# Nanobody mutations against ribonuclease VapC

The target is ribonuclease VapC from an unclassified Sulfurimonas, possibly a single domain of it: MALLIDTCIIIDYLRGNSKIDLSKEEILINPVVELEILQGVRNKREQKDALRLMESFGHLEYSTQCFNLAKILILRYSLSHSLKLPDALIAASCLIYDLPLWTYNTKDFAYIEGMRIYQEGNDDGK

The starting nanobody, numbered sequentially along its chain: EVQLVESGGGLVQAGGSLRLSCVASGITLSKKVNAWYRQPPGNERDWVATIYIEWTGYADSVKGRFTVSRDNAKNTLYLQMNSLEPEDTATYYCWDNKKDIWGQGTLVTVSS

All structures and effects described here are computed predictions, and none comes from a binding measurement.

## Step 1: Y52H + I53Y

Y52H + I53Y, both in CDR2, is predicted to bind much more weakly than the starting nanobody, which is the first working design. Binder Y52 lies against target L69, I72, L73, Y77, L95 and E113, and hydrogen-bonds to Y77 and the E113 backbone. Its neighbour I53 also touches E113. Histidine is shorter and more polar than tyrosine and may suit this largely hydrophobic patch poorly, but the variant cannot be placed reliably on the target, and either mutation could be responsible.

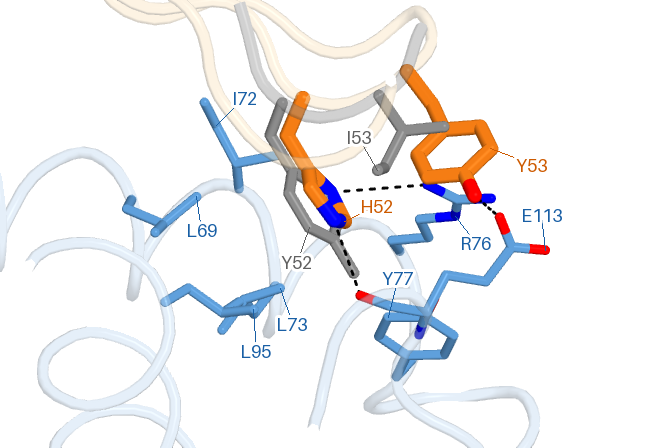
Y52H + I53Y with target L69, I72, L73, Y77 and E113, showing old side chains in gray, new ones in orange and target residues in blue. Here and below, any dashes link polar atoms that lie close in one sampled model; the text goes by what most predictions agree on, which may be fewer bonds.

## Step 2: I53R + K98Y

With I53R in CDR2 and K98Y in CDR3, predicted binding is sharply reduced. Binder I53 rests against target E113, while K98 only grazes target D98. Arginine could in principle pair with E113, but target R76 is also nearby, and K98Y removes a positive charge near an acid. No dependable binding mode emerges to distinguish these effects.

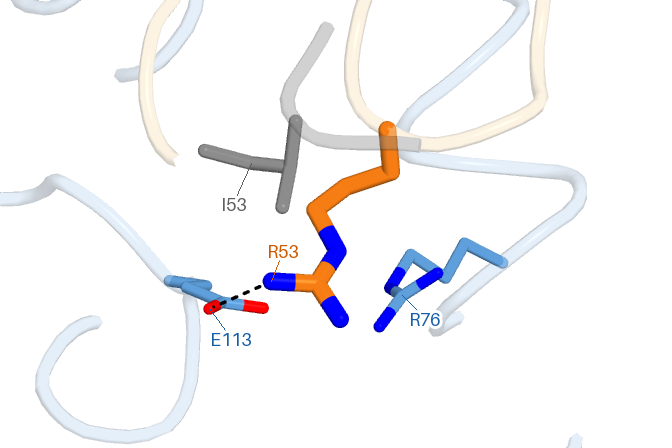
I53R with target R76 and E113.

## Step 3: Y52W

Y52W alone makes a far poorer predicted binder, with an uncertain position on the target. Tryptophan is still aromatic, but it is wider and lacks the tyrosine hydroxyl. The site formed by target L69, I72, L73 and L95 therefore seems to need a particular shape, and probably the hydrogen bonds to Y77 and E113 as well.

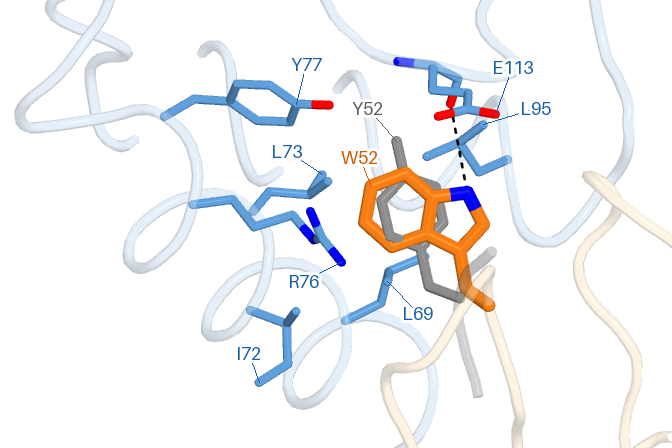
Y52W among target L69, I72, L73, Y77, L95 and E113.

## Step 4: Y52M + G57A + W95F

The predicted effect of Y52M + G57A + W95F is strongly negative. Methionine gives up the ring and hydroxyl of Y52. In CDR3, phenylalanine shrinks binder W95, which covers target Q65 and I96, while G57A adds a methyl group to a CDR2 residue that scarcely reaches target I72. The complex is unresolved, and the loss cannot be assigned to any one mutation.

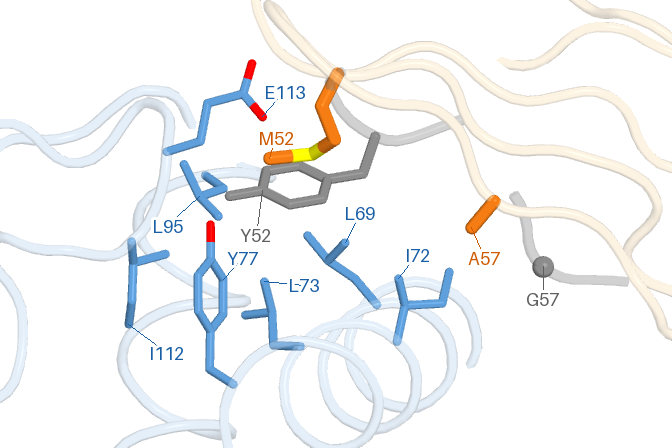
Y52M + G57A with target L69, I72, L73, Y77 and L95.

## Step 5: A35R

A35R, in CDR1, is predicted to weaken binding. Binder A35 makes only marginal contact with target Q65. A long, charged arginine may not fit where a methyl group sat, though the variant is modelled too uncertainly to confirm a clash.

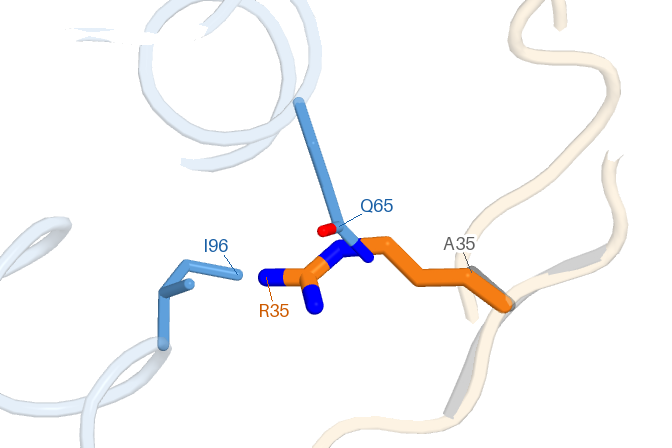
A35R overlaid on the working design's pose, with target Q65 and I96.

## Step 6: Y52M + W55Y

Y52M + W55Y is predicted to bind far more weakly. Binder W55, in CDR2, lies across target I72 and R76, and tyrosine offers them a smaller ring. No trustworthy arrangement of the complex results. Y52M, shared with step 4, is a plausible cause, but W55Y may contribute.

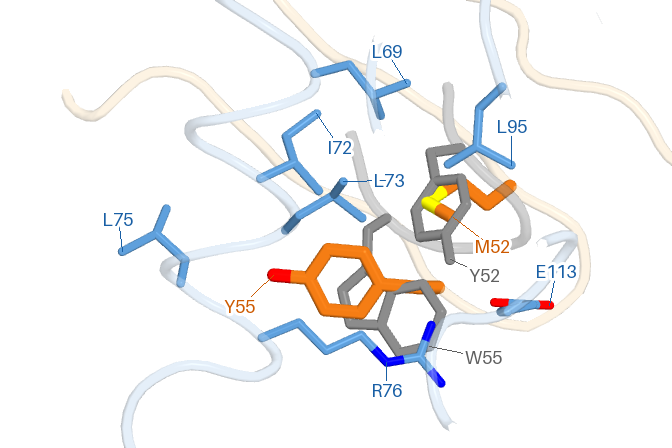
Y52M + W55Y with target L69, I72, L73, L75 and R76.

## Step 7: N97Y

Predicted binding is reduced by N97Y. Binder N97, in CDR3, hydrogen-bonds to the backbone of target L95 and touches I96. A compact amide suits that job, and the much longer tyrosine probably cannot reproduce the geometry. Its own contacts remain uncertain.

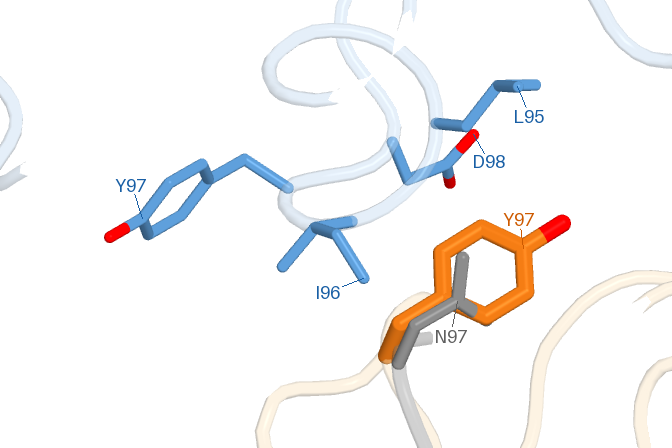
Binder N97Y with target L95, I96, Y97 and D98.

## Step 8: K32A + Y52L + K98Y

K32A + Y52L + K98Y gives a much poorer predicted binder. Binder K32, in CDR1, touches target G114, and K98 sits near target D98, so two positive charges leave the interface edge. Leucine keeps position 52 hydrophobic but has no side-chain hydrogen-bonding group. With no settled pose, these losses cannot be weighed separately.

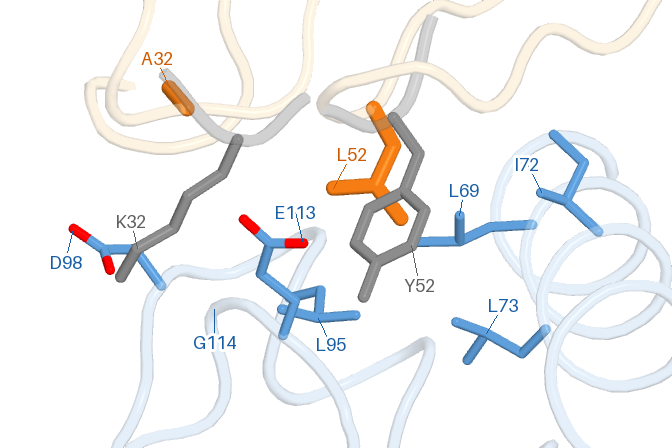
Y52L and K32A overlaid on the working design's pose, with target L69, I72, L73, L95, E113 and G114.

## Step 9: V33W + Y52N + G57S

V33W + Y52N + G57S is predicted to weaken binding greatly. Binder V33, in CDR1, falls just short of firm contact with target L69, L95 and I96, and tryptophan may overfill the gap. Asparagine removes most of the hydrophobic surface of Y52, and serine adds a hydroxyl near target I72. The variant's placement is unreliable, so all three remain suspects.

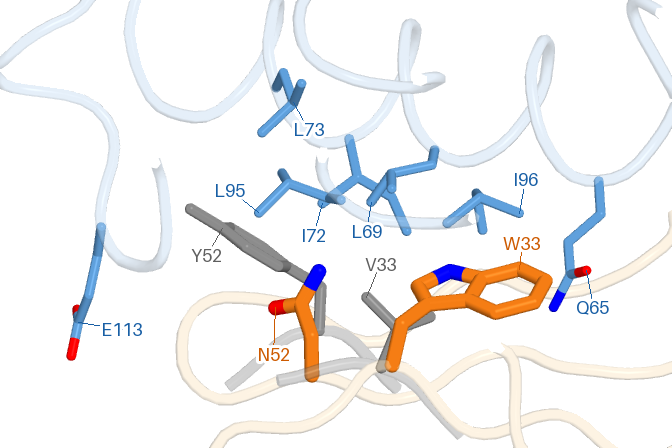
Y52N and V33W overlaid on the working design's pose, with target Q65, L69, I72, L95 and I96.

## Step 10: Y52M + N97M

For Y52M + N97M, the predicted effect is strongly negative. Both residues normally use polar side chains to engage the target backbone, Y52 at E113 and N97 at L95. Methionine is a poor substitute for either hydrogen bond, which may explain why no clear binding mode is found.

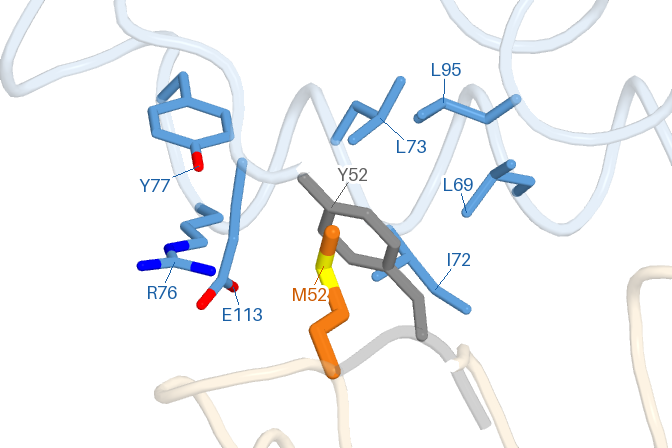
Y52M with target L69, I72, L73, Y77, L95 and E113.

## Step 11: K32Q + Y52W

K32Q + Y52W is predicted to bind much more weakly, and its orientation is uncertain. Glutamine neutralizes the lysine beside target G114. Since Y52W alone has a large predicted cost, this result says little about K32Q beyond its failure to compensate.

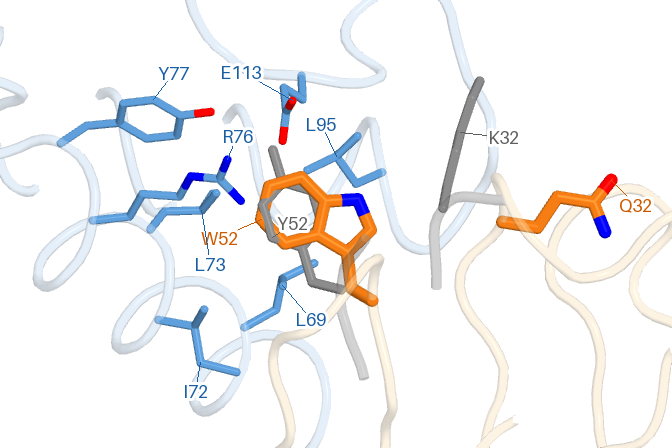
Y52W and K32Q with target L69, I72, L73, Y77 and E113.

## Step 12: Y52W + N97W

Predicted binding is greatly reduced with Y52W + N97W. Large indole rings replace both the tyrosine bonded to target Y77 and the asparagine bonded to the target L95 backbone. The complex is poorly defined, and Y52W could account for that without any effect from N97W.

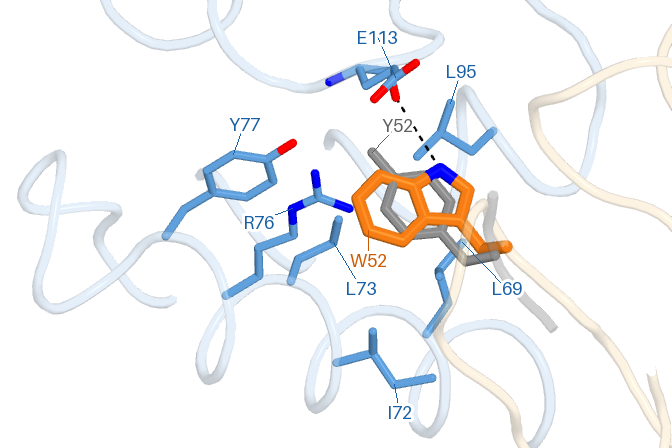
Y52W among target L69, I72, L73, R76, Y77 and L95.

## Step 13: V33L + G57A

V33L + G57A is predicted to bind more tightly and becomes the working design. Leucine, one carbon larger than valine, makes firm contact with target L69, L95 and I96, and binder A57 now meets target N68. Elsewhere, binder I53 gains contact with target R76, while K32 leaves G114 and Y52 loses its nonpolar contact with E113. Both mutations appear to fill small gaps, though their shares are unknown. G57A also occurs in step 4, so the loss there probably stems from its companions.

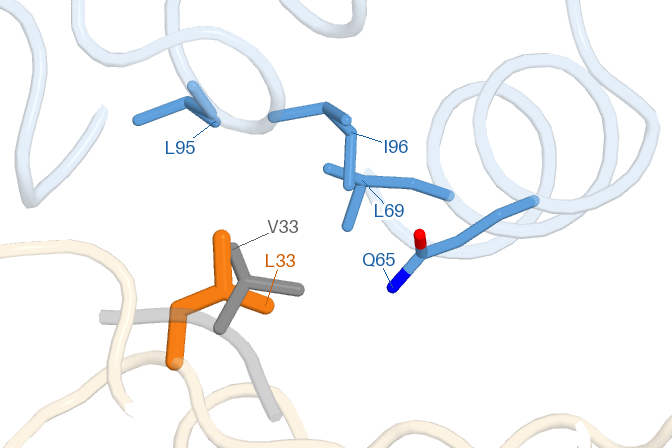
V33L with target Q65, L69, L95 and I96.

## Step 14: I53L + T56L

Predicted binding is improved by I53L + T56L, and both CDR2 mutations are carried forward. Binder L53 keeps the contact with target E113 but loses the one with R76. L56, like the threonine before it, only brushes target I72. These contacts do not explain the gain.

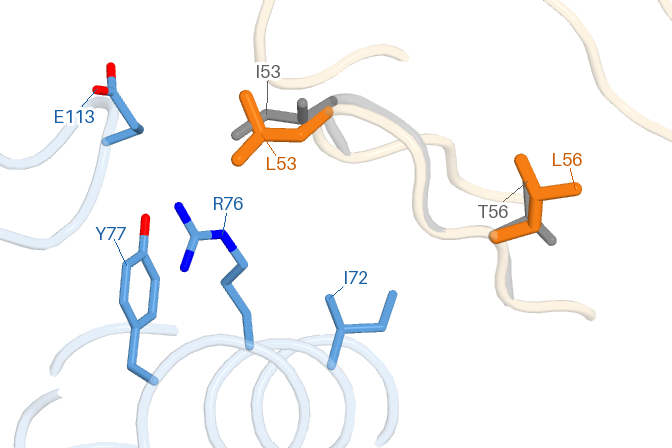
I53L + T56L with target I72, R76, Y77 and E113.

## Step 15: Y52H

Y52H makes a far poorer predicted binder than the new working design. Binder Y52 still sits among target L69, I72, L73 and L95 and hydrogen-bonds to Y77 and the E113 backbone, whereas the histidine variant has no reliable pose. With both a smaller and a larger ring now disfavored as single mutations, tyrosine's combination of length, flat surface and hydroxyl appears to be what matters.

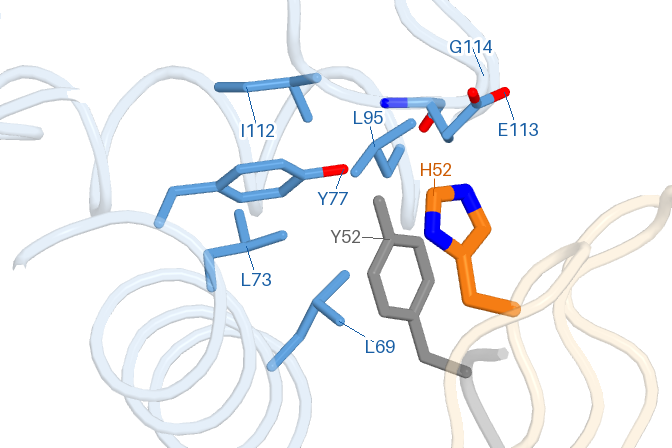
Y52H with target L69, L73, Y77, L95 and E113.

## Step 16: K32P + L33F

The predicted effect of K32P + L33F is strongly negative. In the working design, binder K32 now touches target E113 and G114 and forms a salt bridge with E113. Proline removes that charge and constrains the CDR1 backbone, while phenylalanine may be too bulky for the space L33 fills against target L69, L95 and I96. Either could explain the ill-defined complex.

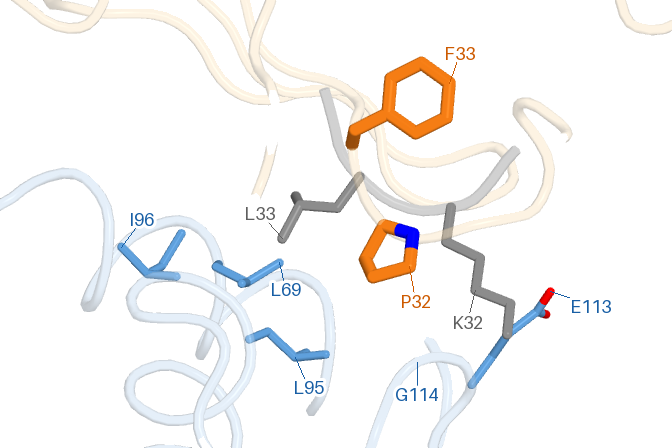
L33F and K32P with target L69, L95, I96, E113 and G114.

## Step 17: W55D

W55D is predicted to strengthen binding and joins the working design. Binder W55 lies over target I72, L75 and R76. Aspartate gives up L75, keeps I72 and forms a salt bridge with R76. As this is a single mutation, it suggests that a complementary charge is worth more here than a broad aromatic surface.

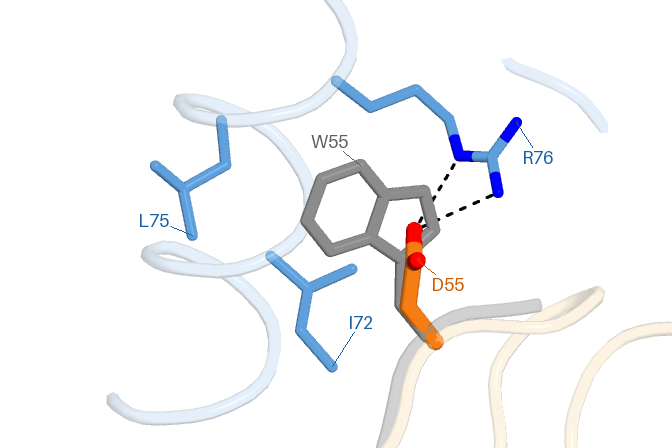
W55D with target I72, L75 and R76.

## Step 18: K32R + N97D

K32R + N97D is predicted to bind much more weakly. Arginine keeps the charge that binder K32 pairs with target E113, but changes its shape and reach. Aspartate matches the size of N97 yet cannot donate a side-chain hydrogen bond to the target L95 backbone, and it brings a negative charge near target D98. That makes N97D a plausible cause, although it is not isolated and the pose is uncertain.

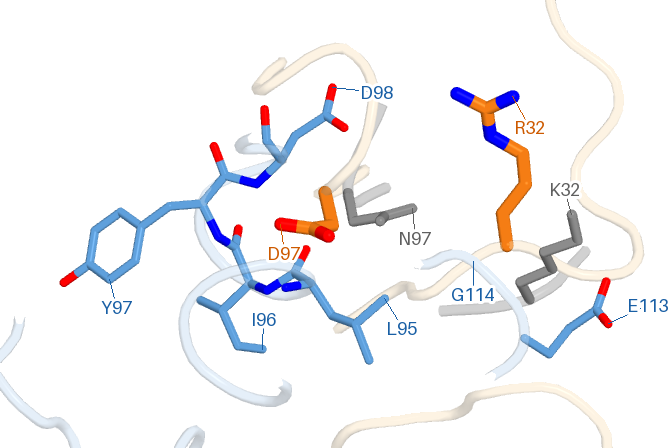
N97D and K32R overlaid on the working design's pose, with target L95, I96, D98 and E113.

## Step 19: L53I + K98R + K99G

L53I + K98R + K99G gives a better predicted binder, and all three are kept. Position 53 returns to isoleucine and, like the leucine by this stage, contacts target R76 and E113. Binder R98 only skims target D98, as the lysine did. The new interaction is a hydrogen bond to D98 from the backbone of binder G99, where K99 had no persistent contact. Glycine's flexibility may allow this approach, but no mutation is tested alone here. Meanwhile, binder L33 loses contact with target I96, and K32 loses its nonpolar contact with E113 but keeps the salt bridge.

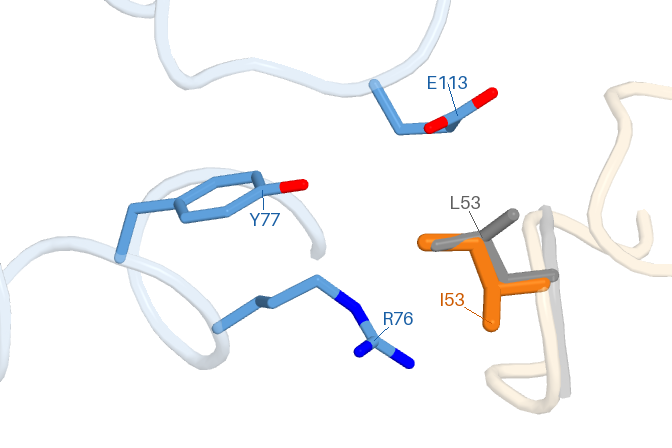
L53I with target R76, Y77 and E113.

## The final design

The best design overall carries V33L + W55D + T56L + G57A + K98R + K99G. It is predicted to bind much more tightly than the starting nanobody, and its interface is modelled with confidence.

Its sequence is: EVQLVESGGGLVQAGGSLRLSCVASGITLSKKLNAWYRQPPGNERDWVATIYIEDLAYADSVKGRFTVSRDNAKNTLYLQMNSLEPEDTATYYCWDNRGDIWGQGTLVTVSS

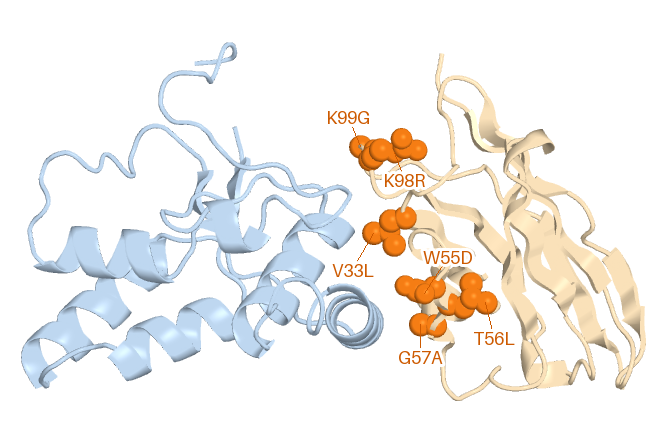
The final complex, with the target in pale blue, the binder in pale orange and side chains that differ from the start as orange spheres.

## What this target wants from a binder

The predictions favor tyrosine at binder position 52, covering target L69, I72, L73 and L95 and hydrogen-bonding to Y77 and the E113 backbone. Every variant that replaces it is a much poorer predicted binder, although only histidine and tryptophan are tested alone. Asparagine at 97, bonded to the target L95 backbone, is also preferred over every alternative tried, with only tyrosine isolated.

Around these residues, the predictions favor modest aliphatic side chains: leucine at 33 against target L69 and L95, alanine at 57 against N68, and isoleucine or leucine at 53 beside R76 and E113. At the edges they favor polar matches: aspartate at 55 for target R76, lysine at 32 for E113, and glycine at 99 for a backbone bond to D98. Of the favorable mutations, only W55D is supported on its own, and L56 and R98 have no clear contact role.

The remaining contacts lie mostly along the target's helices. Binder Y37 and T50 hydrogen-bond to Q65, W47 covers T64, Q65 and N68, and W95 rests on I96, though none of these is mutated alone.

The predictions argue against replacing Y52 or N97 and against arginine at 35. Less certainly, they disfavor large aromatics at 33 and changes to K32, which appear only in combinations.